Q: How can a small helical protein grip a site that mixes acidic and basic side chains with histidines and nonpolar patches?

A: It has to match charges and bury nonpolar surface without stranding polar groups. Here the target is ADP-ribose pyrophosphatase from Paenibacillus, and the binder has 88 residues. All structures and changes in binding are computed, not measured.

Q: The target sequence is: MIKEEQPHKYHVLARGVILTDNHLLVAHCIGMDNTFLPGGHVEFHESIRTSLYREINEELGLISEVGPYIGAVEAEHEDEGTYHQEINHIFITKLENADYRKNPESKESHLEFYWIPINEMDRHNLLPQPMRKIIENYINDVEGPFFESTFEEV

The starting binder, our first baseline, is: NRLVKIFADFFSPKKAEELAEKMYEFIEKLEENGMDDEAEELLEAMNGLEPNNRAQVKALLRLFFKYAEELGDEEMVKTFARFLYILQ

Structure prediction before any mutation:
């Protein structure tokens, strides 16, 4: 008797690292205990950079400059019997007139966006966790691009 | 069920069934509170969903979330927010 294979979904996402004056812009969803980078799913018929630009406009109502690619974070999770795996493509992203003392207004009612000091990513539970290392490497001028993963190495 | 099948493009089968059930449950709450126009709007949007269209499902969930906030239904607000988080 052959066991049914667990349902699987694979996600391609684009994420923006938005920095000003040693502060990082993060998103938080109502009811969750974590933060994450602005962005979202890459859609068919648009480039990854275009998807990031579009997602930021949808979330914040702002025009962004999607700058250099700095790497990727591979992550996995399970949700009620469905296995999810994702790849997050990460870009340095700029918002015009960013001021860390004024949080952007969210255009998505279930989300809020706020600036955190770059040394407080752990305190604000930024996920996936390997995202923190990629941002630290960039800030410390480590030569990229970077790749991090939630999978254990053999 | 067509709605469950469409939601299964983006959610686990169990989550897809849960979402469909919560949506109909919430529509009944809207009707019980005299918000019949809102309930009809949601039903029409549900009937208009197409397979493999994440943007349509996001727009629908945003509308459910909005009305859940207006009704002050904290449980439904959290429910729809979680589904939006999964869709992001």
């Amino acid at each position: 008797m052959i066991k049914e294979e667990q349902p699987h979904k694979y996600h391609v996402l684009a994420r923006g690292v938005i920095l000003t004056d040693n502060h990082l812009l993060v998103a938080h969803c109502i009811g969750m205990d974590n933060t994450f980078l602005p962005g979202g799913h890459v859609e068919f018929h648009e480039s990854i950079r275009t998807s990031l630009y579009r997602e930021i406009n949808e979330e914040l109502g702002l025009i962004s400059e999607v700058g250099p690619y700095i790497g990727a974070v591979e992550a996995e999770h399970e949700d009620e019997g469905t296995y999810h795996q994702e790849i997050n493509h990460i870009f340095i992203t700029k918002l015009e007139n960013a001021d860390y003392r004024k949080n952007p207004e969210s255009k998505e009612s279930h989300l809020e966006f706020y600036w955190i000091p770059i040394n407080e990513m752990d305190r604000h539970n930024l996920l996936p966790q390997p995202m923190r290392k990629i941002i630290e490497n960039y800030i410390n001028d480590v030569e990229g691009p970077f790749f991090e993963s939630t999978f254990e190495e053999v | 069920n067509r709605l469950v099948k469409i939601f299964a493009d983006f959610f686990s089968p169990k989550k897809a069934e849960e979402l469909a059930e919560k949506m109909y449950e919430f529509i009944e709450k809207l009707e019980e509170n005299g918000m019949d126009d809102e309930a009809e709007e949601l039903l029409e949007a549900m009937n208009g969903l197409e397979p493999n269209n994440r943007a349509q499902v996001k727009a629908l969930l945003r509308l459910f979330f909005k009305y859940a906030e207006e009704l002050g239904d904290e449980e439904m607000v959290k429910t729809f927010a979680r589904f939006l988080y999964i869709l992001q």

Do Leu84→Thr and Ile86→Lys give this binder better affinity?

A: No, far poorer predicted affinity. In the binder's last helix, Leu84 rests against the target's His110, while Ile86 grazes its His41 and Asp79. The variant has no reliable modelled placement, so lost nonpolar packing is only a possible cause.

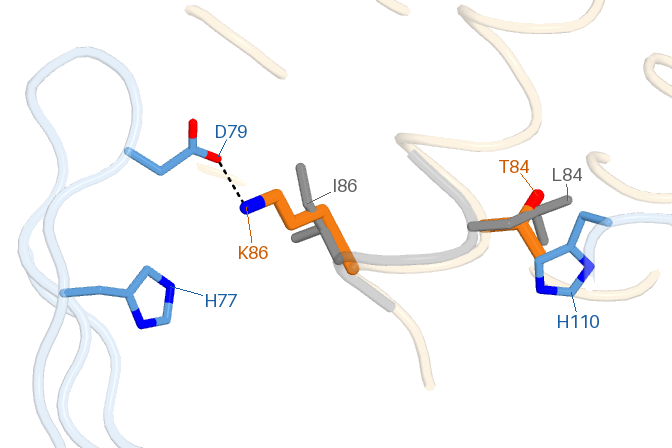
Ile86→Lys and Leu84→Thr near the target's His77, Asp79 and His110, with old side chains gray, new ones orange and target residues blue. The close-ups each come from a single predicted structure, whose polar contacts are dashed; some don't hold up in repeat predictions, and the text doesn't count them.

Q: Do Ala81→Lys and Tyr85→Val leave binding intact?

A: No, they severely impair predicted binding. Tyr85 lies against the target's Cys29, Met32 and Phe36 and hydrogen-bonds to its Asn34, with Ala81 near the same patch. The variant cannot be placed confidently, but valine probably cannot replace that ring.

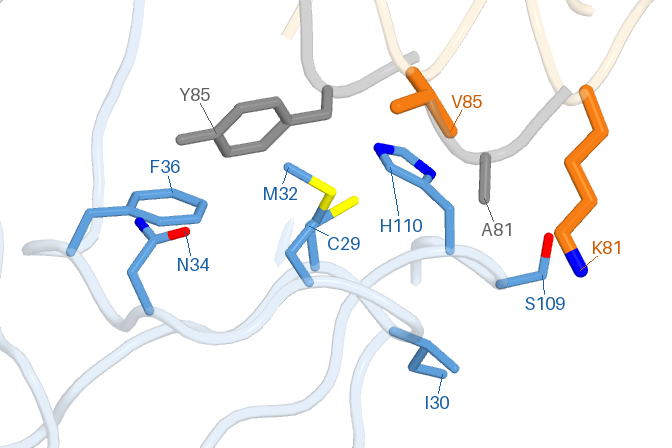
Tyr85→Val and Ala81→Lys by the target's Cys29, Ile30, Met32, Asn34 and Phe36.

Q: How would you classify the effect of Lys15→Leu with Tyr85→Ala?

A: Greatly decreased binding is predicted. Leu15, in the second helix, gives up a salt bridge to the target's Glu80 and leans on its Thr82. Of the tyrosine's partners, Ala85 keeps only Cys29. Either loss could matter.

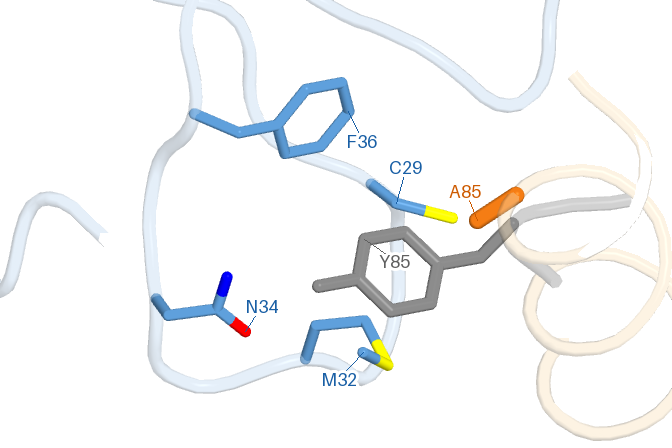
Tyr85→Ala with the target's Cys29, Met32, Asn34 and Phe36.

Q: Does the variant with Arg54→Tyr and Arg82→Lys bind less or more avidly than the baseline?

A: Less avidly, by prediction. Tyr54, in the fourth helix, gains a hydrogen bond to the target's His41 but cannot keep the salt bridge to its Glu43. Lys82 still touches the target's Met32 but loses the bridge to Asp79. Other contacts shift too, though the lost charge pairs are plausible causes.

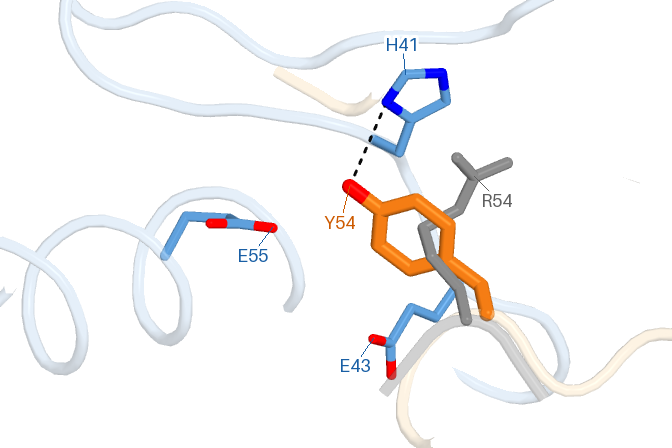
Arg54→Tyr beside the target's His41, Glu43 and Glu55.

Q: Do Phe11→Met and Lys14→Tyr reduce affinity?

A: No, predicted affinity stays about level. Loop position 11 skims the target's Lys9 either way, and position 14 trades a glancing contact with its Glu80 for one with Thr82. Both seem peripheral, and the baseline stays.

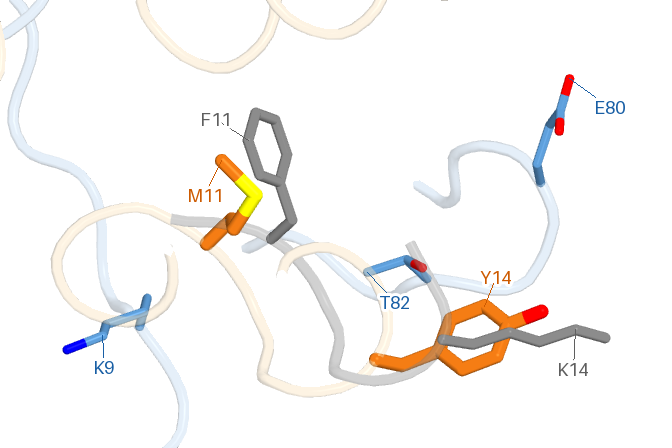
Lys14→Tyr and Phe11→Met near the target's Lys9, Glu80 and Thr82.

Q: Do Arg62→Ala and Lys78→Leu give better affinity than the baseline has?

A: Yes, better predicted affinity, and both enter the baseline. Ala62, in the fourth helix, surrenders a salt bridge to the target's Glu108. In the last helix, Lys78 has no lasting contact, whereas Leu78 settles against the target's Ile30. That nonpolar pairing may outweigh the bridge, but neither substitution is tested alone.

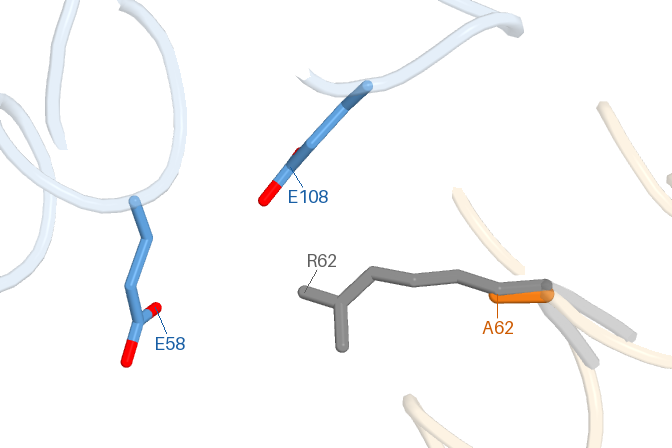
Arg62→Ala with the target's Glu58 and Glu108.

Q: Does binding survive Asp9→Ser and Leu84→Ile?

A: It is predicted to suffer badly, and no dependable placement emerges. Asp9, in the first helix, only brushes the target's Lys9, so suspicion falls on Leu84. Isoleucine branches closer to the backbone and may fit the target's His110 poorly.

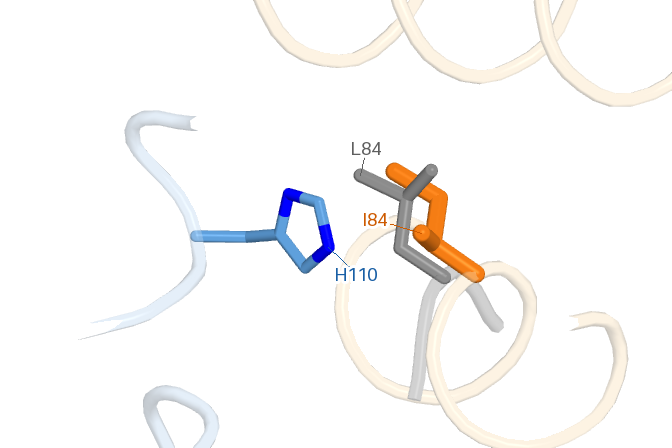
Leu84→Ile next to the target's His110.

Q: Is binding increased, decreased or unchanged by Leu84→Val and Gln88→Val?

A: Sharply decreased, in the prediction. Val84 still meets the target's His110. At the binder's tip, Val88 keeps contact with the target's Phe36 but loses the backbone hydrogen bonds to its His41, perhaps because the chain end shifts.

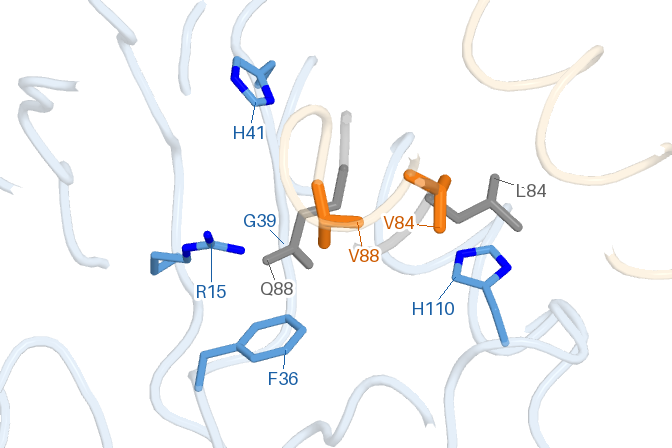
Gln88→Val and Leu84→Val near the target's Phe36, His41 and His110.

Q: With Ala81→Ile and Ile86→Ala, does the binder hold on less or more avidly?

A: Less avidly, as modelled. Ile81 presses on the target's Ile30, where alanine makes only light contact, and position 86 still grazes its His41. These contacts do not explain the decline.

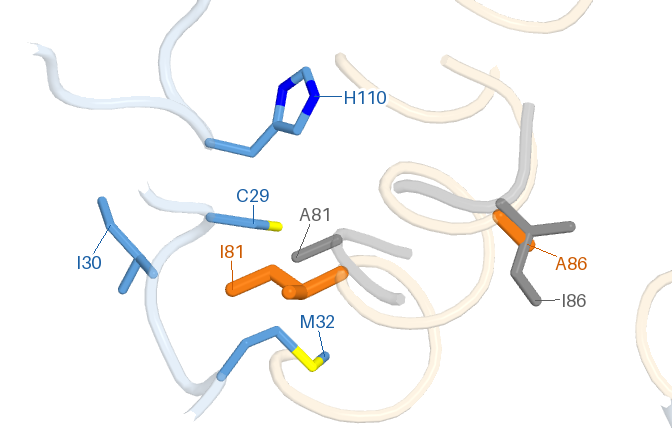
Ala81→Ile and Ile86→Ala with the target's Cys29, Ile30, Met32 and His110.

Q: Do Leu84→Tyr and Gln88→Arg lower affinity?

A: Yes, the predicted drop is large. Tyr84 keeps the target's His110, adds Leu111 and hydrogen-bonds to Glu108. Arg88, however, loses the bonds to the target's His41 and brings positive charge near its Arg15, which probably repels it. The binder's Lys58 also loses a salt bridge to the target's Glu58.

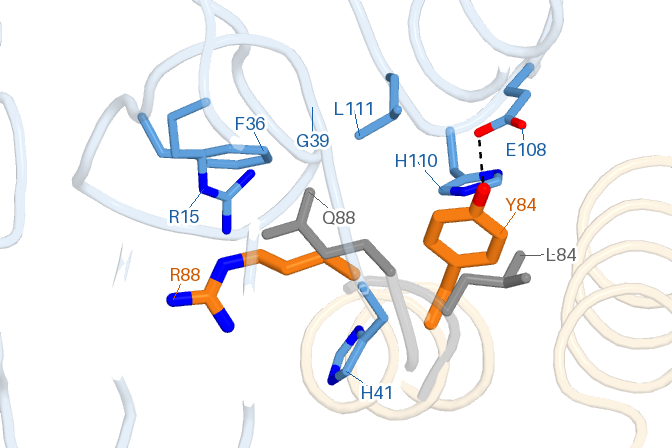
Gln88→Arg and Leu84→Tyr among the target's Arg15, His41, Glu108 and His110.

Q: Do Tyr85→Arg and Gln88→Ala improve on the baseline's affinity?

A: No, computed affinity is much poorer. Arg85 retains the tyrosine's packing partners but loses the hydrogen bond to the target's Asn34 and approaches its like-charged Arg15. Ala88 no longer reaches the target's Phe36. This region seems ill suited to positive charge.

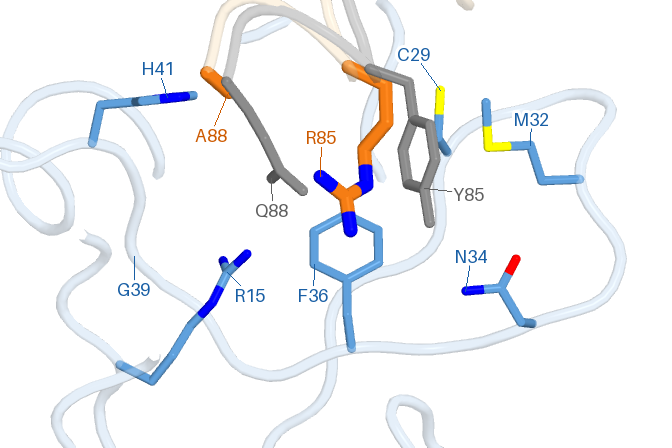
Tyr85→Arg and Gln88→Ala near the target's Arg15, Asn34, Phe36 and His41.

Q: Do Pro13→Arg and Leu87→Met leave binding intact?

A: Yes, essentially untouched in the prediction, and the baseline stays. Arg13, in the second helix, loosens proline's contact with the target's Pro7. Met87 preserves a hydrogen bond to the target's His41, a backbone interaction that needs no particular side chain.

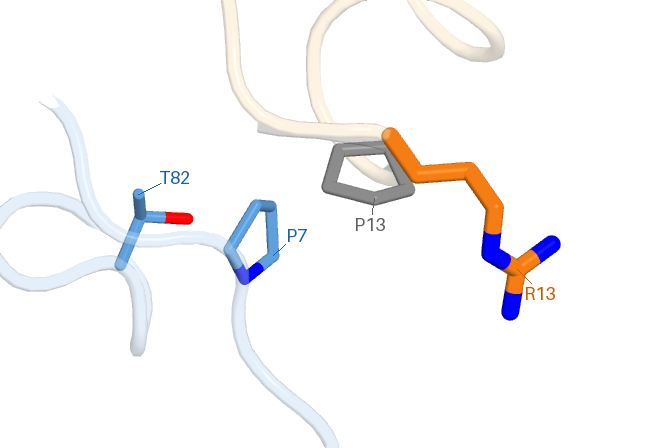
Pro13→Arg with the target's Pro7 and Thr82.

Q: How do you classify binding after Lys58→Tyr and Ala81→Gly?

A: Heavily decreased, as computed. Tyr58, in the fourth helix, abandons salt bridges to the target's Glu55 and Glu58 for packing and hydrogen bonds with its Glu108 and His110. The binder's Arg54 loses its bridge as well. Gly81 keeps just a faint contact with the target's Cys29 and may also destabilize its helix.

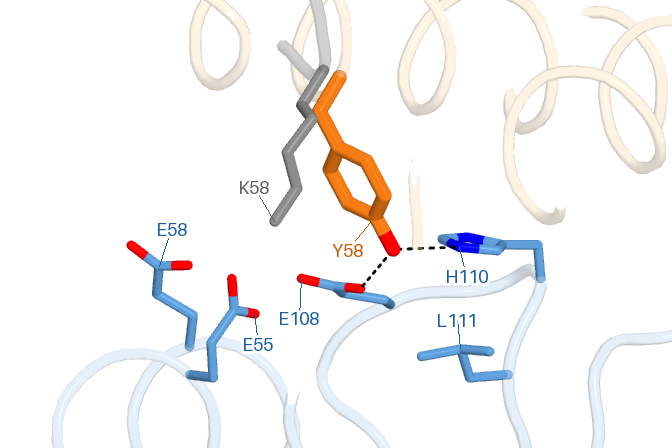
Lys58→Tyr among the target's Glu55, Glu58, Glu108 and His110.

Q: Is the variant carrying Phe10→Val and Glu69→Asp a less or more avid binder?

A: Less avid, the prediction says. Position 10 skims the target's Lys9 either way, and the shorter Asp69 loses a marginal contact with its Ser109. Such small differences explain little, though both new residues suit helices less well.

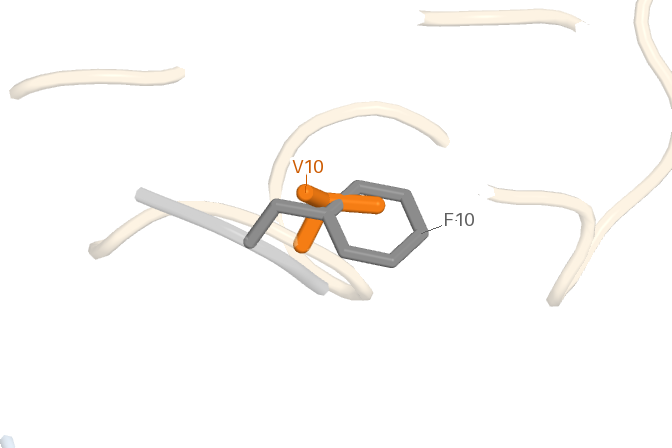
Phe10→Val, with no target residue close enough to be drawn.

Q: Do Asp9→Gln and Leu87→Ala reduce affinity?

A: No, they raise predicted affinity, and both join the baseline. Gln9 still only brushes the target's Lys9, and Ala87 loses the backbone bond to its His41. The binder's Gln88, however, gains a hydrogen bond to the target's Arg15. That may help, though the same bond appears with Phe11→Met and Lys14→Tyr without a net gain.

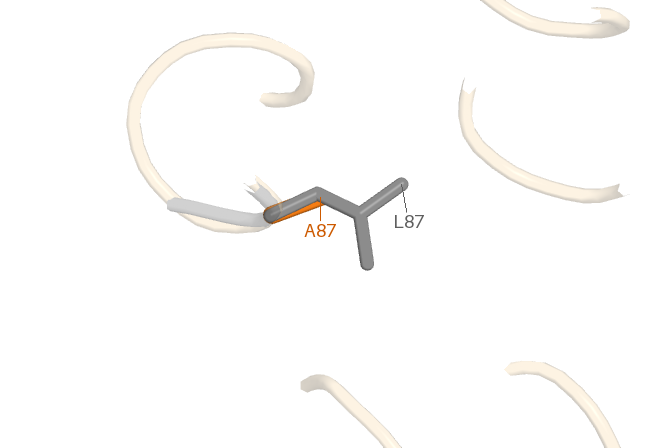
Leu87→Ala, with no target residue near enough to show.

Q: Do Leu84→Met and Gln88→Ser give better affinity?

A: No, poorer predicted affinity. Met84 stays against the target's His110. Ser88 keeps the backbone bonds to His41 but loses the target's Arg15 and Phe36, and the binder's Tyr85 lets go of Asn34. New contacts elsewhere apparently fail to compensate.

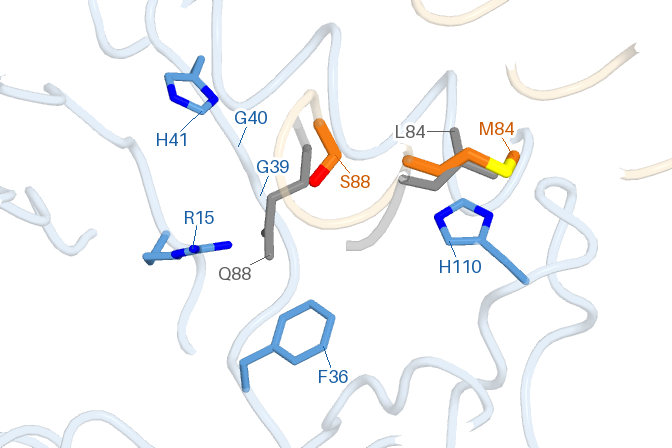
Gln88→Ser and Leu84→Met by the target's Arg15, Phe36, His41 and His110.

Q: Is binding preserved with Phe11→His and Ala87→Leu?

A: No, predicted binding is impaired. His11 grazes the target's Lys9 as phenylalanine does, and Leu87 restores the backbone bond to its His41. The binder's Arg82 gains salt bridges to the target's Asp79 and Glu80, while its Lys14 and Lys15 lose packing there. The cause is unclear.

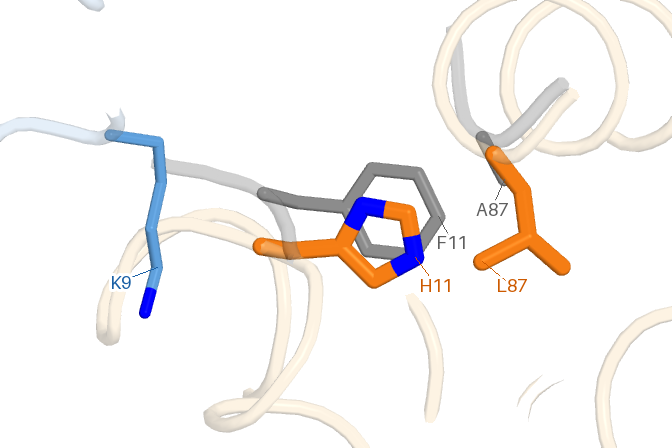
Ala87→Leu and Phe11→His, with the target's Lys9.

Q: Which design is best overall?

A: The one carrying Asp9→Gln, Arg62→Ala, Lys78→Leu and Leu87→Ala. It is predicted to bind far better than the start, with a confidently modelled interface.

Its sequence is: NRLVKIFAQFFSPKKAEELAEKMYEFIEKLEENGMDDEAEELLEAMNGLEPNNRAQVKALLALFFKYAEELGDEEMVLTFARFLYIAQ

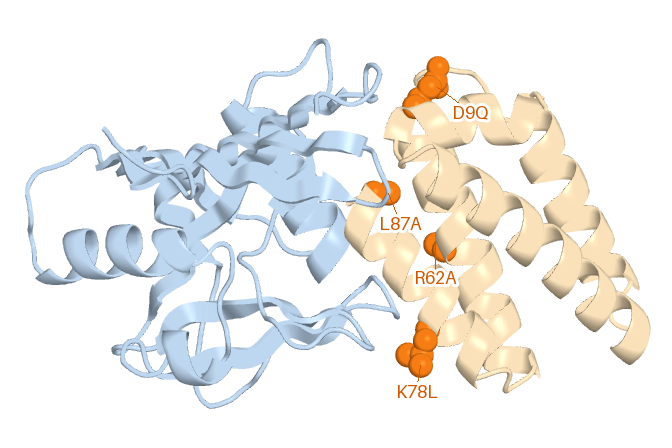
The final complex, with the target pale blue, the binder pale orange and side chains that differ from the start as orange spheres.

Q: What does this target want from a binder?

A: The predictions favor nonpolar packing from the binder's last helix: Leu78 on the target's Ile30, Leu84 on its His110, and Tyr85 across Cys29, Met32 and Phe36, hydrogen-bonded to Asn34. The binder's Phe65 also covers Ile30 and His110. At the tip, they favor neutral, polar Gln88, which reaches the target's Arg15 and Phe36 while its backbone holds His41.

They also favor positive charges facing acids: the binder's Lys15 at the target's Glu80, its Arg54 at Glu43, and its Lys58 at Glu55 and Glu58. The bridge from position 62 appears dispensable.

They disfavor arginine near the target's Arg15, tyrosine in place of the binder's Arg54 or Lys58, and every replacement tried at binder positions 81, 84, 85 and 88. Because substitutions come in pairs, each single-position preference remains an inference.